Engineer: The target is a peptidoglycan DD-metalloendopeptidase family protein from an Actinomycetes bacterium.

Target sequence: MPQGVLMLKLLTTFLLLIQAMTEPLKPPEIWATPIPDFDSQHSWDYYLPATEYGAGHRGIDLFVSPGQELRAPFDAVVSFSGKVVDRNLITLRSLTGYKASFEVVCTDLTEGDWVSEGQVFGQACKGDTGYHEHCQNCVHFSVRSPYGYLNPLLFVGKLKPSQLVS

Starting minibinder sequence: SKREEFIRDLRRLKKEADYRLEPEDAAHMKKLLDELIDDAENEDDYLERANEKVAAAALKGELTVQSVTDLYSIMMKMA

The predicted pose of the binder on its target:
Amino acid sequence: MPQGVLMLKLLTTFLLLIQAMTEPLKPPEIWATPIPDFDSQHSWDYYLPATEYGAGHRGIDLFVSPGQELRAPFDAVVSFSGKVVDRNLITLRSLTGYKASFEVVCTDLTEGDWVSEGQVFGQACKGDTGYHEHCQNCVHFSVRSPYGYLNPLLFVGKLKPSQLVS
Amino acid sequence: SKREEFIRDLRRLKKEADYRLEPEDAAHMKKLLDELIDDAENEDDYLERANEKVAAAALKGELTVQSVTDLYSIMMKMA
Repeated sequence: MPQGVLMLKLLTTFLLLIQAMTEPLKPPEIWATPIPDFDSQHSWDYYLPATEYGAGHRGIDLFVSPGQELRAPFDAVVSFSGKVVDRNLITLRSLTGYKASFEVVCTDLTEGDWVSEGQVFGQACKGDTGYHEHCQNCVHFSVRSPYGYLNPLLFVGKLKPSQLVS
Repeated sequence: SKREEFIRDLRRLKKEADYRLEPEDAAHMKKLLDELIDDAENEDDYLERANEKVAAAALKGELTVQSVTDLYSIMMKMA
């Protein structure tokens, strides 16, 4: 392929990808709850980036029993399913570009599988398949866009602005 | 050569992935980079193959905006 044609193709593809990926963020959506009693069974400990605590605190903890089923908050493709370091992680990607990640979750789903809103996608792991030092009987729930992490409570538990900790 | 420079730049991104990216994104990036390096070592049309593979990964939501930008910066340098 002539060099000038290839350069144009690369530039055109790049610009189209960036345009598609950088659409203005929509207001927070309303998602289904991943557990039955969500309003009473989650922590409020979403940490600000400036707290110097590790990246693993950029979500909330769902208080669960071992083996408790988790349901998809939205129609999704599994964008990741596997063990990261020492914890089982599954990530669901919405059709609007958000990612919801859950750890420590045991599942038979693999990357590329489809899940519908409300479908069981996994369960809180039993035994020693994964361990989270901050929460003995919980699943960590985080949300991100291509630009970074967002507070999950903006999407599921209709949080008033005055209830968000800065 | 430009091909060798391309491979070196891709290997640099691979070494940086665990440091710069969240674990899930790093896993996807390293898999993609291995494919691009293999093409660059074995195929004359490696830049067109890279364009197709990077675009496909981005459309599947496997790449961050920064990773797409870094990859195209390297690829455009070669064209």

Analyst: Every structure and binding outcome here is predicted by computation, not measured.

Engineer: What's the binding outcome of glycine in place of the binder's Ala58, together with alanine in place of Val65?

Analyst: A large predicted reduction. Ala58, in helix 3, rests against the target's Leu17, and Val65, in helix 4, against its Met21 and Pro146. The variant has no reliable placement. Both mutations remove hydrophobic surface, and glycine may loosen the helix, but their effects can't be separated.

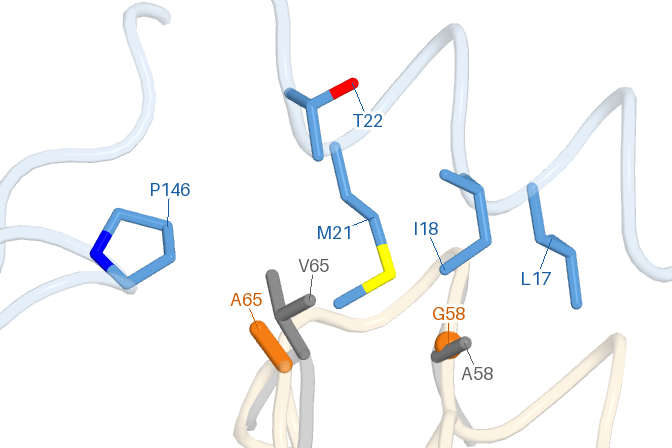
Gly58 and Ala65 laid onto the parent's pose near target Leu17, Met21 and Pro146, with old side chains gray, new ones orange and target residues blue. Here and below, any dashes link polar atoms that lie close in one sampled model; the description keeps to bonds found in a majority of the models.

Engineer: Good or bad for binding: lysine in place of Gln66?

Analyst: Neither, as modelled. Neither side chain keeps a contact with the target from this helix 4 position, so the added charge has no evident partner.

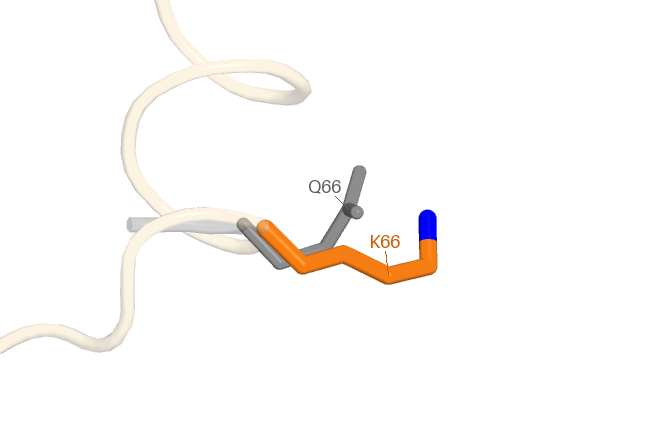
Lysine in place of Gln66, with no target residue close enough to draw.

Engineer: Would aspartate in place of Glu48 bind weaker than the parent sequence, or stronger?

Analyst: Probably neither; predicted binding is roughly equal. The shorter acid still reaches from helix 3 to form the salt bridge with the target's Lys9.

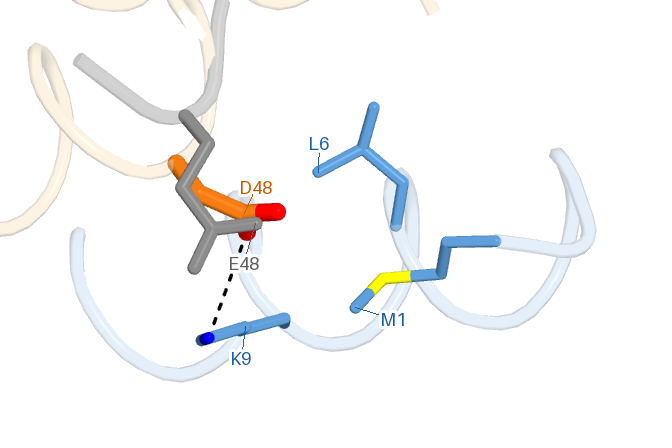
Aspartate in place of Glu48, near target Met1, Leu6 and Lys9.

Engineer: Does glutamate in place of the binder's Asp9 gain or lose affinity?

Analyst: Neither; computed affinity is conserved. Neither acid engages the target from helix 1. The binder's Met76 loses contact with target Phe14, at no apparent cost.

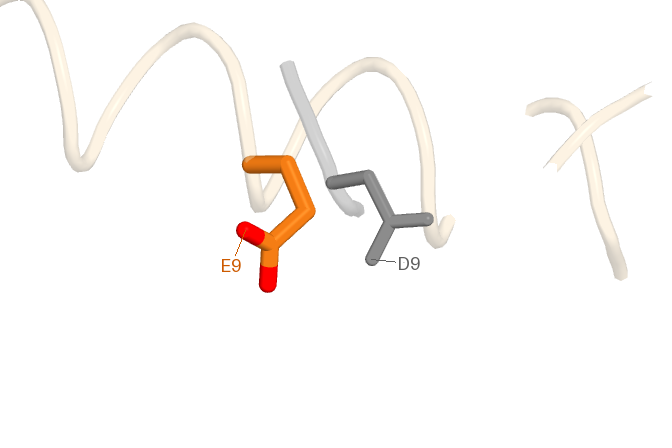
Glutamate in place of Asp9, with no target residue close enough to draw.

Engineer: Would asparagine in place of Lys60 outcompete the parent sequence?

Analyst: Plausibly not; they look evenly matched in the predictions. Lys60, in helix 3, hydrogen-bonds through its backbone to the target's Arg93, which asparagine only grazes. Glu48's salt bridge to target Lys9 also goes, suggesting that neither link is essential.

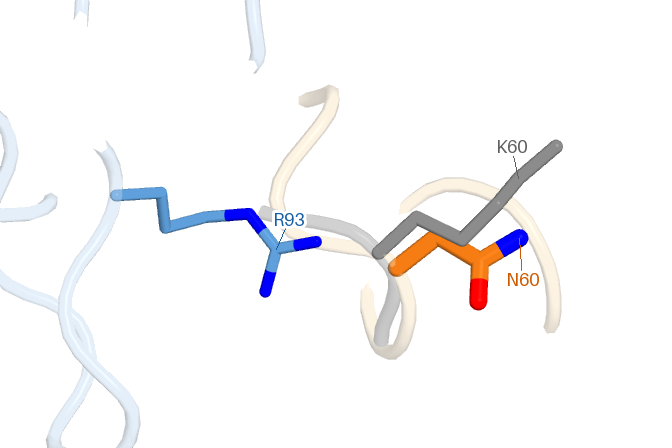
Asparagine in place of Lys60, beside target Arg93.

Engineer: Would glutamine in place of Pro23 improve our hit?

Analyst: No, it's predicted to be a lateral change. Both residues lean on the target's Val84 from helix 2, and Glu48's salt bridge again disappears without evident penalty.

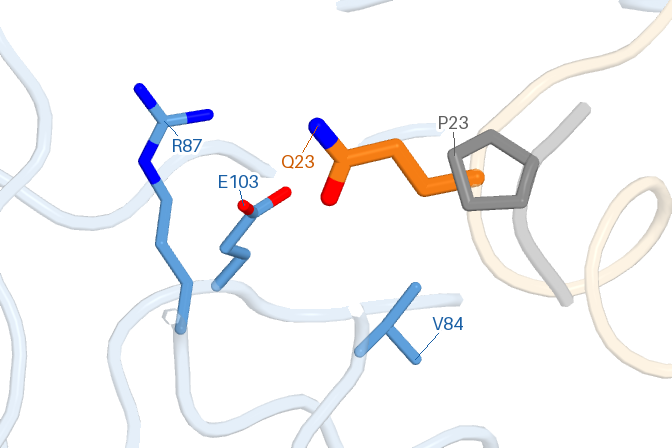
Glutamine in place of Pro23, near target Val84, Arg87 and Glu103.

Engineer: What's the outcome of tryptophan in place of Asp25?

Analyst: A predicted reduction. Asp25, in helix 2, forms salt bridges with the target's Lys99 and Arg144. Tryptophan lies against Arg144 but cannot balance either charge, which probably explains the loss. The binder's Glu22, Glu24 and His28 also lose hydrogen bonds, and a new contact between its Tyr19 and target Tyr53 doesn't compensate.

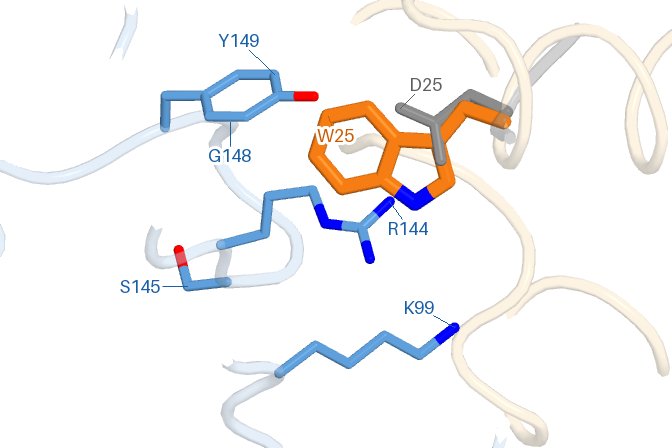
Tryptophan in place of Asp25, near target Lys99, Arg144 and Tyr149.

Engineer: Good or bad: leucine in place of Val68?

Analyst: Neither, by prediction. From helix 4, valine meets the target's Phe14 and Met21; leucine keeps Phe14 and trades Met21 for Leu17 and Ile18. This hydrophobic face seems to accept either shape.

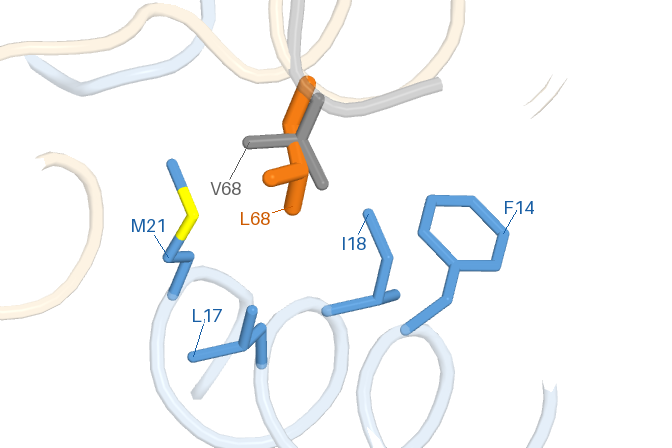
Leucine in place of Val68, near target Phe14, Leu17, Ile18 and Met21.

Engineer: Would serine in place of Met75 bind weaker or stronger?

Analyst: Weaker, most likely, as modelled. Met75, in helix 4, covers the target's Leu10, and with serine the complex has no dependable arrangement. A small polar side chain presumably leaves that greasy surface uncovered.

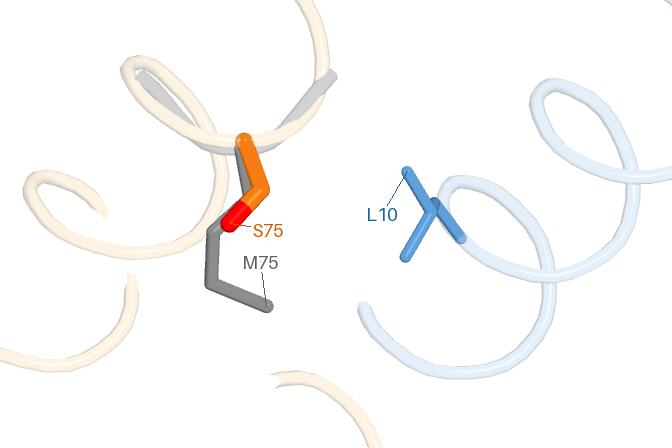
Serine in place of Met75, beside target Leu10.

Engineer: Does aspartate in place of Ser67 gain or lose affinity?

Analyst: It gains predicted affinity, and this design becomes the parent sequence. Neither residue holds a target contact from helix 4, so local contacts don't explain it. Elsewhere, the binder's Tyr19 backbone and Glu22 pick up target Arg58, and Glu22 switches a hydrogen bond from target Tyr149 to His140, while the binder's Glu24 loses some contacts. The effect may be indirect.

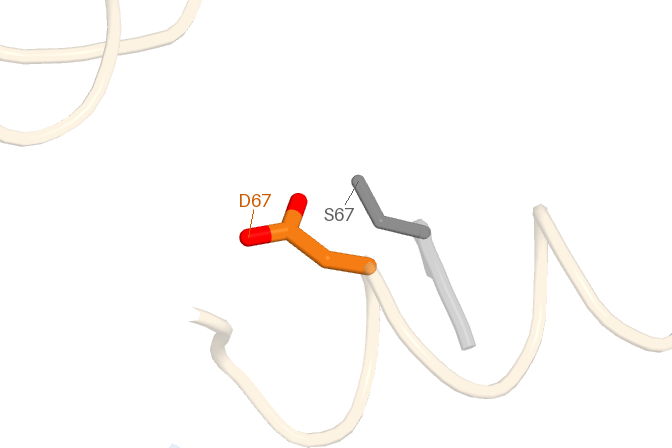
Aspartate in place of Ser67, with no target residue close enough to draw.

Engineer: Would tyrosine in place of Ala27 outcompete that new parent sequence?

Analyst: Yes, it's predicted to, so Tyr27 is carried forward alongside Asp67. Alanine, in helix 2, hardly reaches the target's Val84, whereas tyrosine settles against both Val84 and Phe80. The ring likely buries hydrophobic strand surface that alanine leaves open.

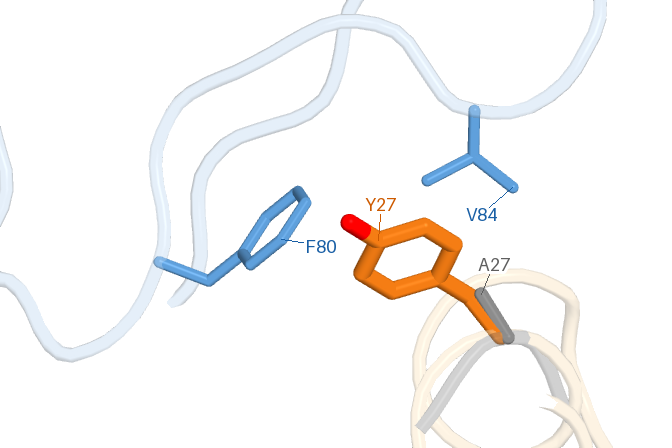
Tyrosine in place of Ala27, against target Phe80 and Val84.

Engineer: Would isoleucine in place of Leu21 improve our hit?

Analyst: No, it's a large predicted setback. Leu21, in the loop before helix 2, only brushes the target's Arg58 and Tyr149. Isoleucine presses on target Glu52 and Arg58, but the binder's Tyr19 and Arg20 lose their backbone hydrogen bonds to Arg58, and its Glu22 shifts toward Arg144. Branching next to the backbone may distort this loop.

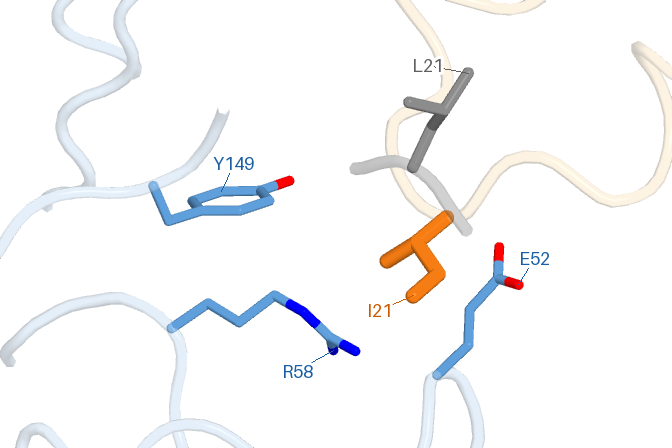
Isoleucine in place of Leu21, near target Glu52, Arg58 and Tyr149.

Engineer: What's the outcome of tyrosine in place of Pro23?

Analyst: A large reduction in predicted binding. Tyrosine makes fuller contact than proline with the target's Val84, Arg87 and Leu89. However, the backbone hydrogen bonds to target Arg58 vanish, as does the one from binder Glu22 to target Tyr149. Glutamine is tolerated here in the starting sequence, so the ring's bulk is a likelier cause than losing proline.

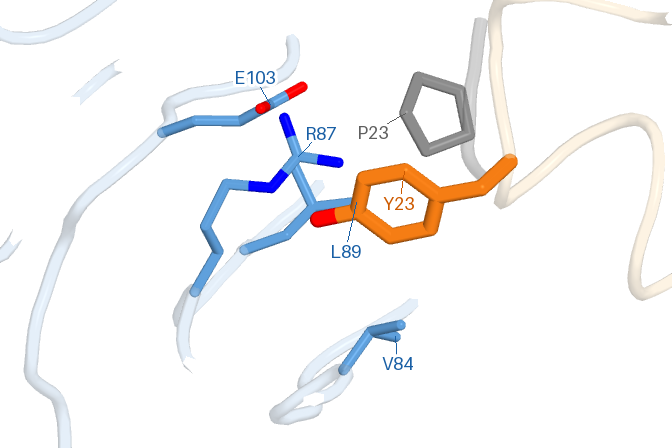
Tyrosine in place of Pro23, near target Val84, Arg87, Leu89 and Glu103.

Engineer: Good or bad: methionine in place of Lys60, with phenylalanine in place of Leu63?

Analyst: Neither, in the predictions. Position 60 goes from skimming the target's Lys99 to skimming Arg93. In the following loop, position 63 stays at the fringe of target Met21 and now brushes Arg144. Other contacts come and go, but neither hydrophobic side chain finds much target surface to bury.

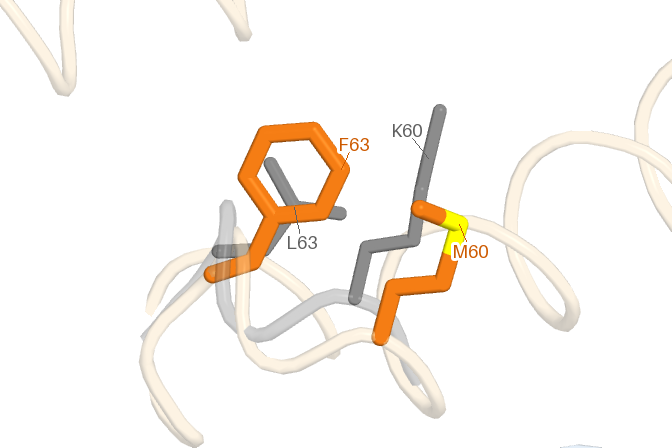
Methionine in place of Lys60 and phenylalanine in place of Leu63, with no target residue close enough to draw.

Engineer: Would isoleucine in place of Lys2 bind weaker or stronger?

Analyst: Probably neither; modelled binding is about equal. Lys2, in helix 1, scarcely meets the target's Gln3, and isoleucine makes no lasting contact, so little seems at stake.

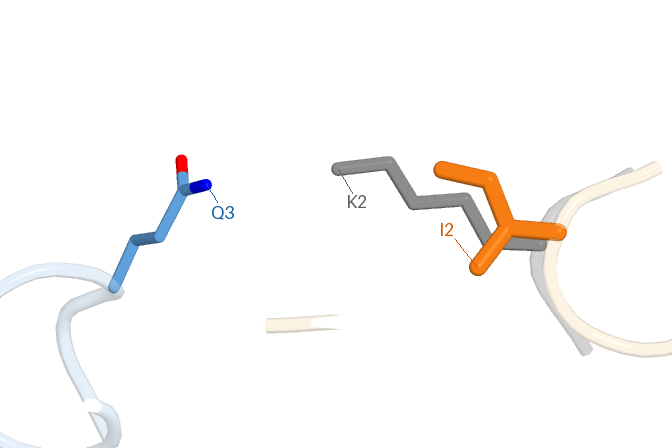
Isoleucine in place of Lys2, near target Gln3.

Engineer: Does threonine in place of Ala55, with asparagine in place of Glu62, gain or lose affinity?

Analyst: It gains computed affinity, and both mutations are kept. Threonine, in helix 3, retains alanine's contact with the target's Leu17. Asparagine removes a loop charge and stays marginal, near target Lys99 and Arg144. The binder's Glu24 regains contact with target Thr91, and its Thr64 meets Arg144. The fit may be snugger, but neither mutation can be credited alone.

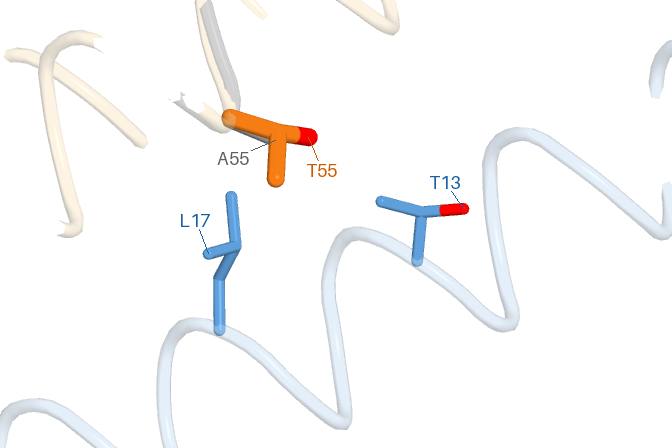
Threonine in place of Ala55, near target Thr13 and Leu17.

Engineer: Which design comes out best overall?

Analyst: That one, combining Tyr27, Thr55, Asn62 and Asp67. It is predicted to bind far better than the start, with a confidently modelled interface.

Its sequence is: SKREEFIRDLRRLKKEADYRLEPEDAYHMKKLLDELIDDAENEDDYLERANEKVTAAALKGNLTVQDVTDLYSIMMKMA

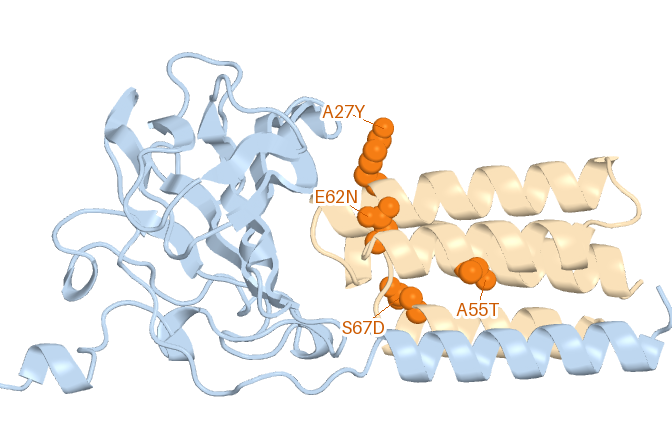
The final complex, with the target pale blue, the binder pale orange and side chains that differ from the start as orange spheres.

Engineer: What does this target want from a binder?

Analyst: The predictions favor nonpolar cover along the target's helical face from Leu6 to Met21, supplied by binder Leu47, Ala58, Leu59, Val65, Val68, Thr69, Tyr72, Met75 and Met76. Leucine also serves at 68, and Thr55 fits against target Leu17. On the strands, they favor an aromatic ring at binder position 27, over target Phe80 and Val84. The target's Arg58 and Arg144 suit acids at binder positions 22 and 25, with Leu21 retained in the loop whose backbone bonds to Arg58. Aspartate at 67 is favored without a direct contact.

They disfavor serine at 75, shrinking 58 and 65 together, isoleucine at 21, and bulky rings at 23 or 25. Extra contact appears to be a poor trade when it displaces salt bridges to Arg144 or the loop's backbone hydrogen bonds.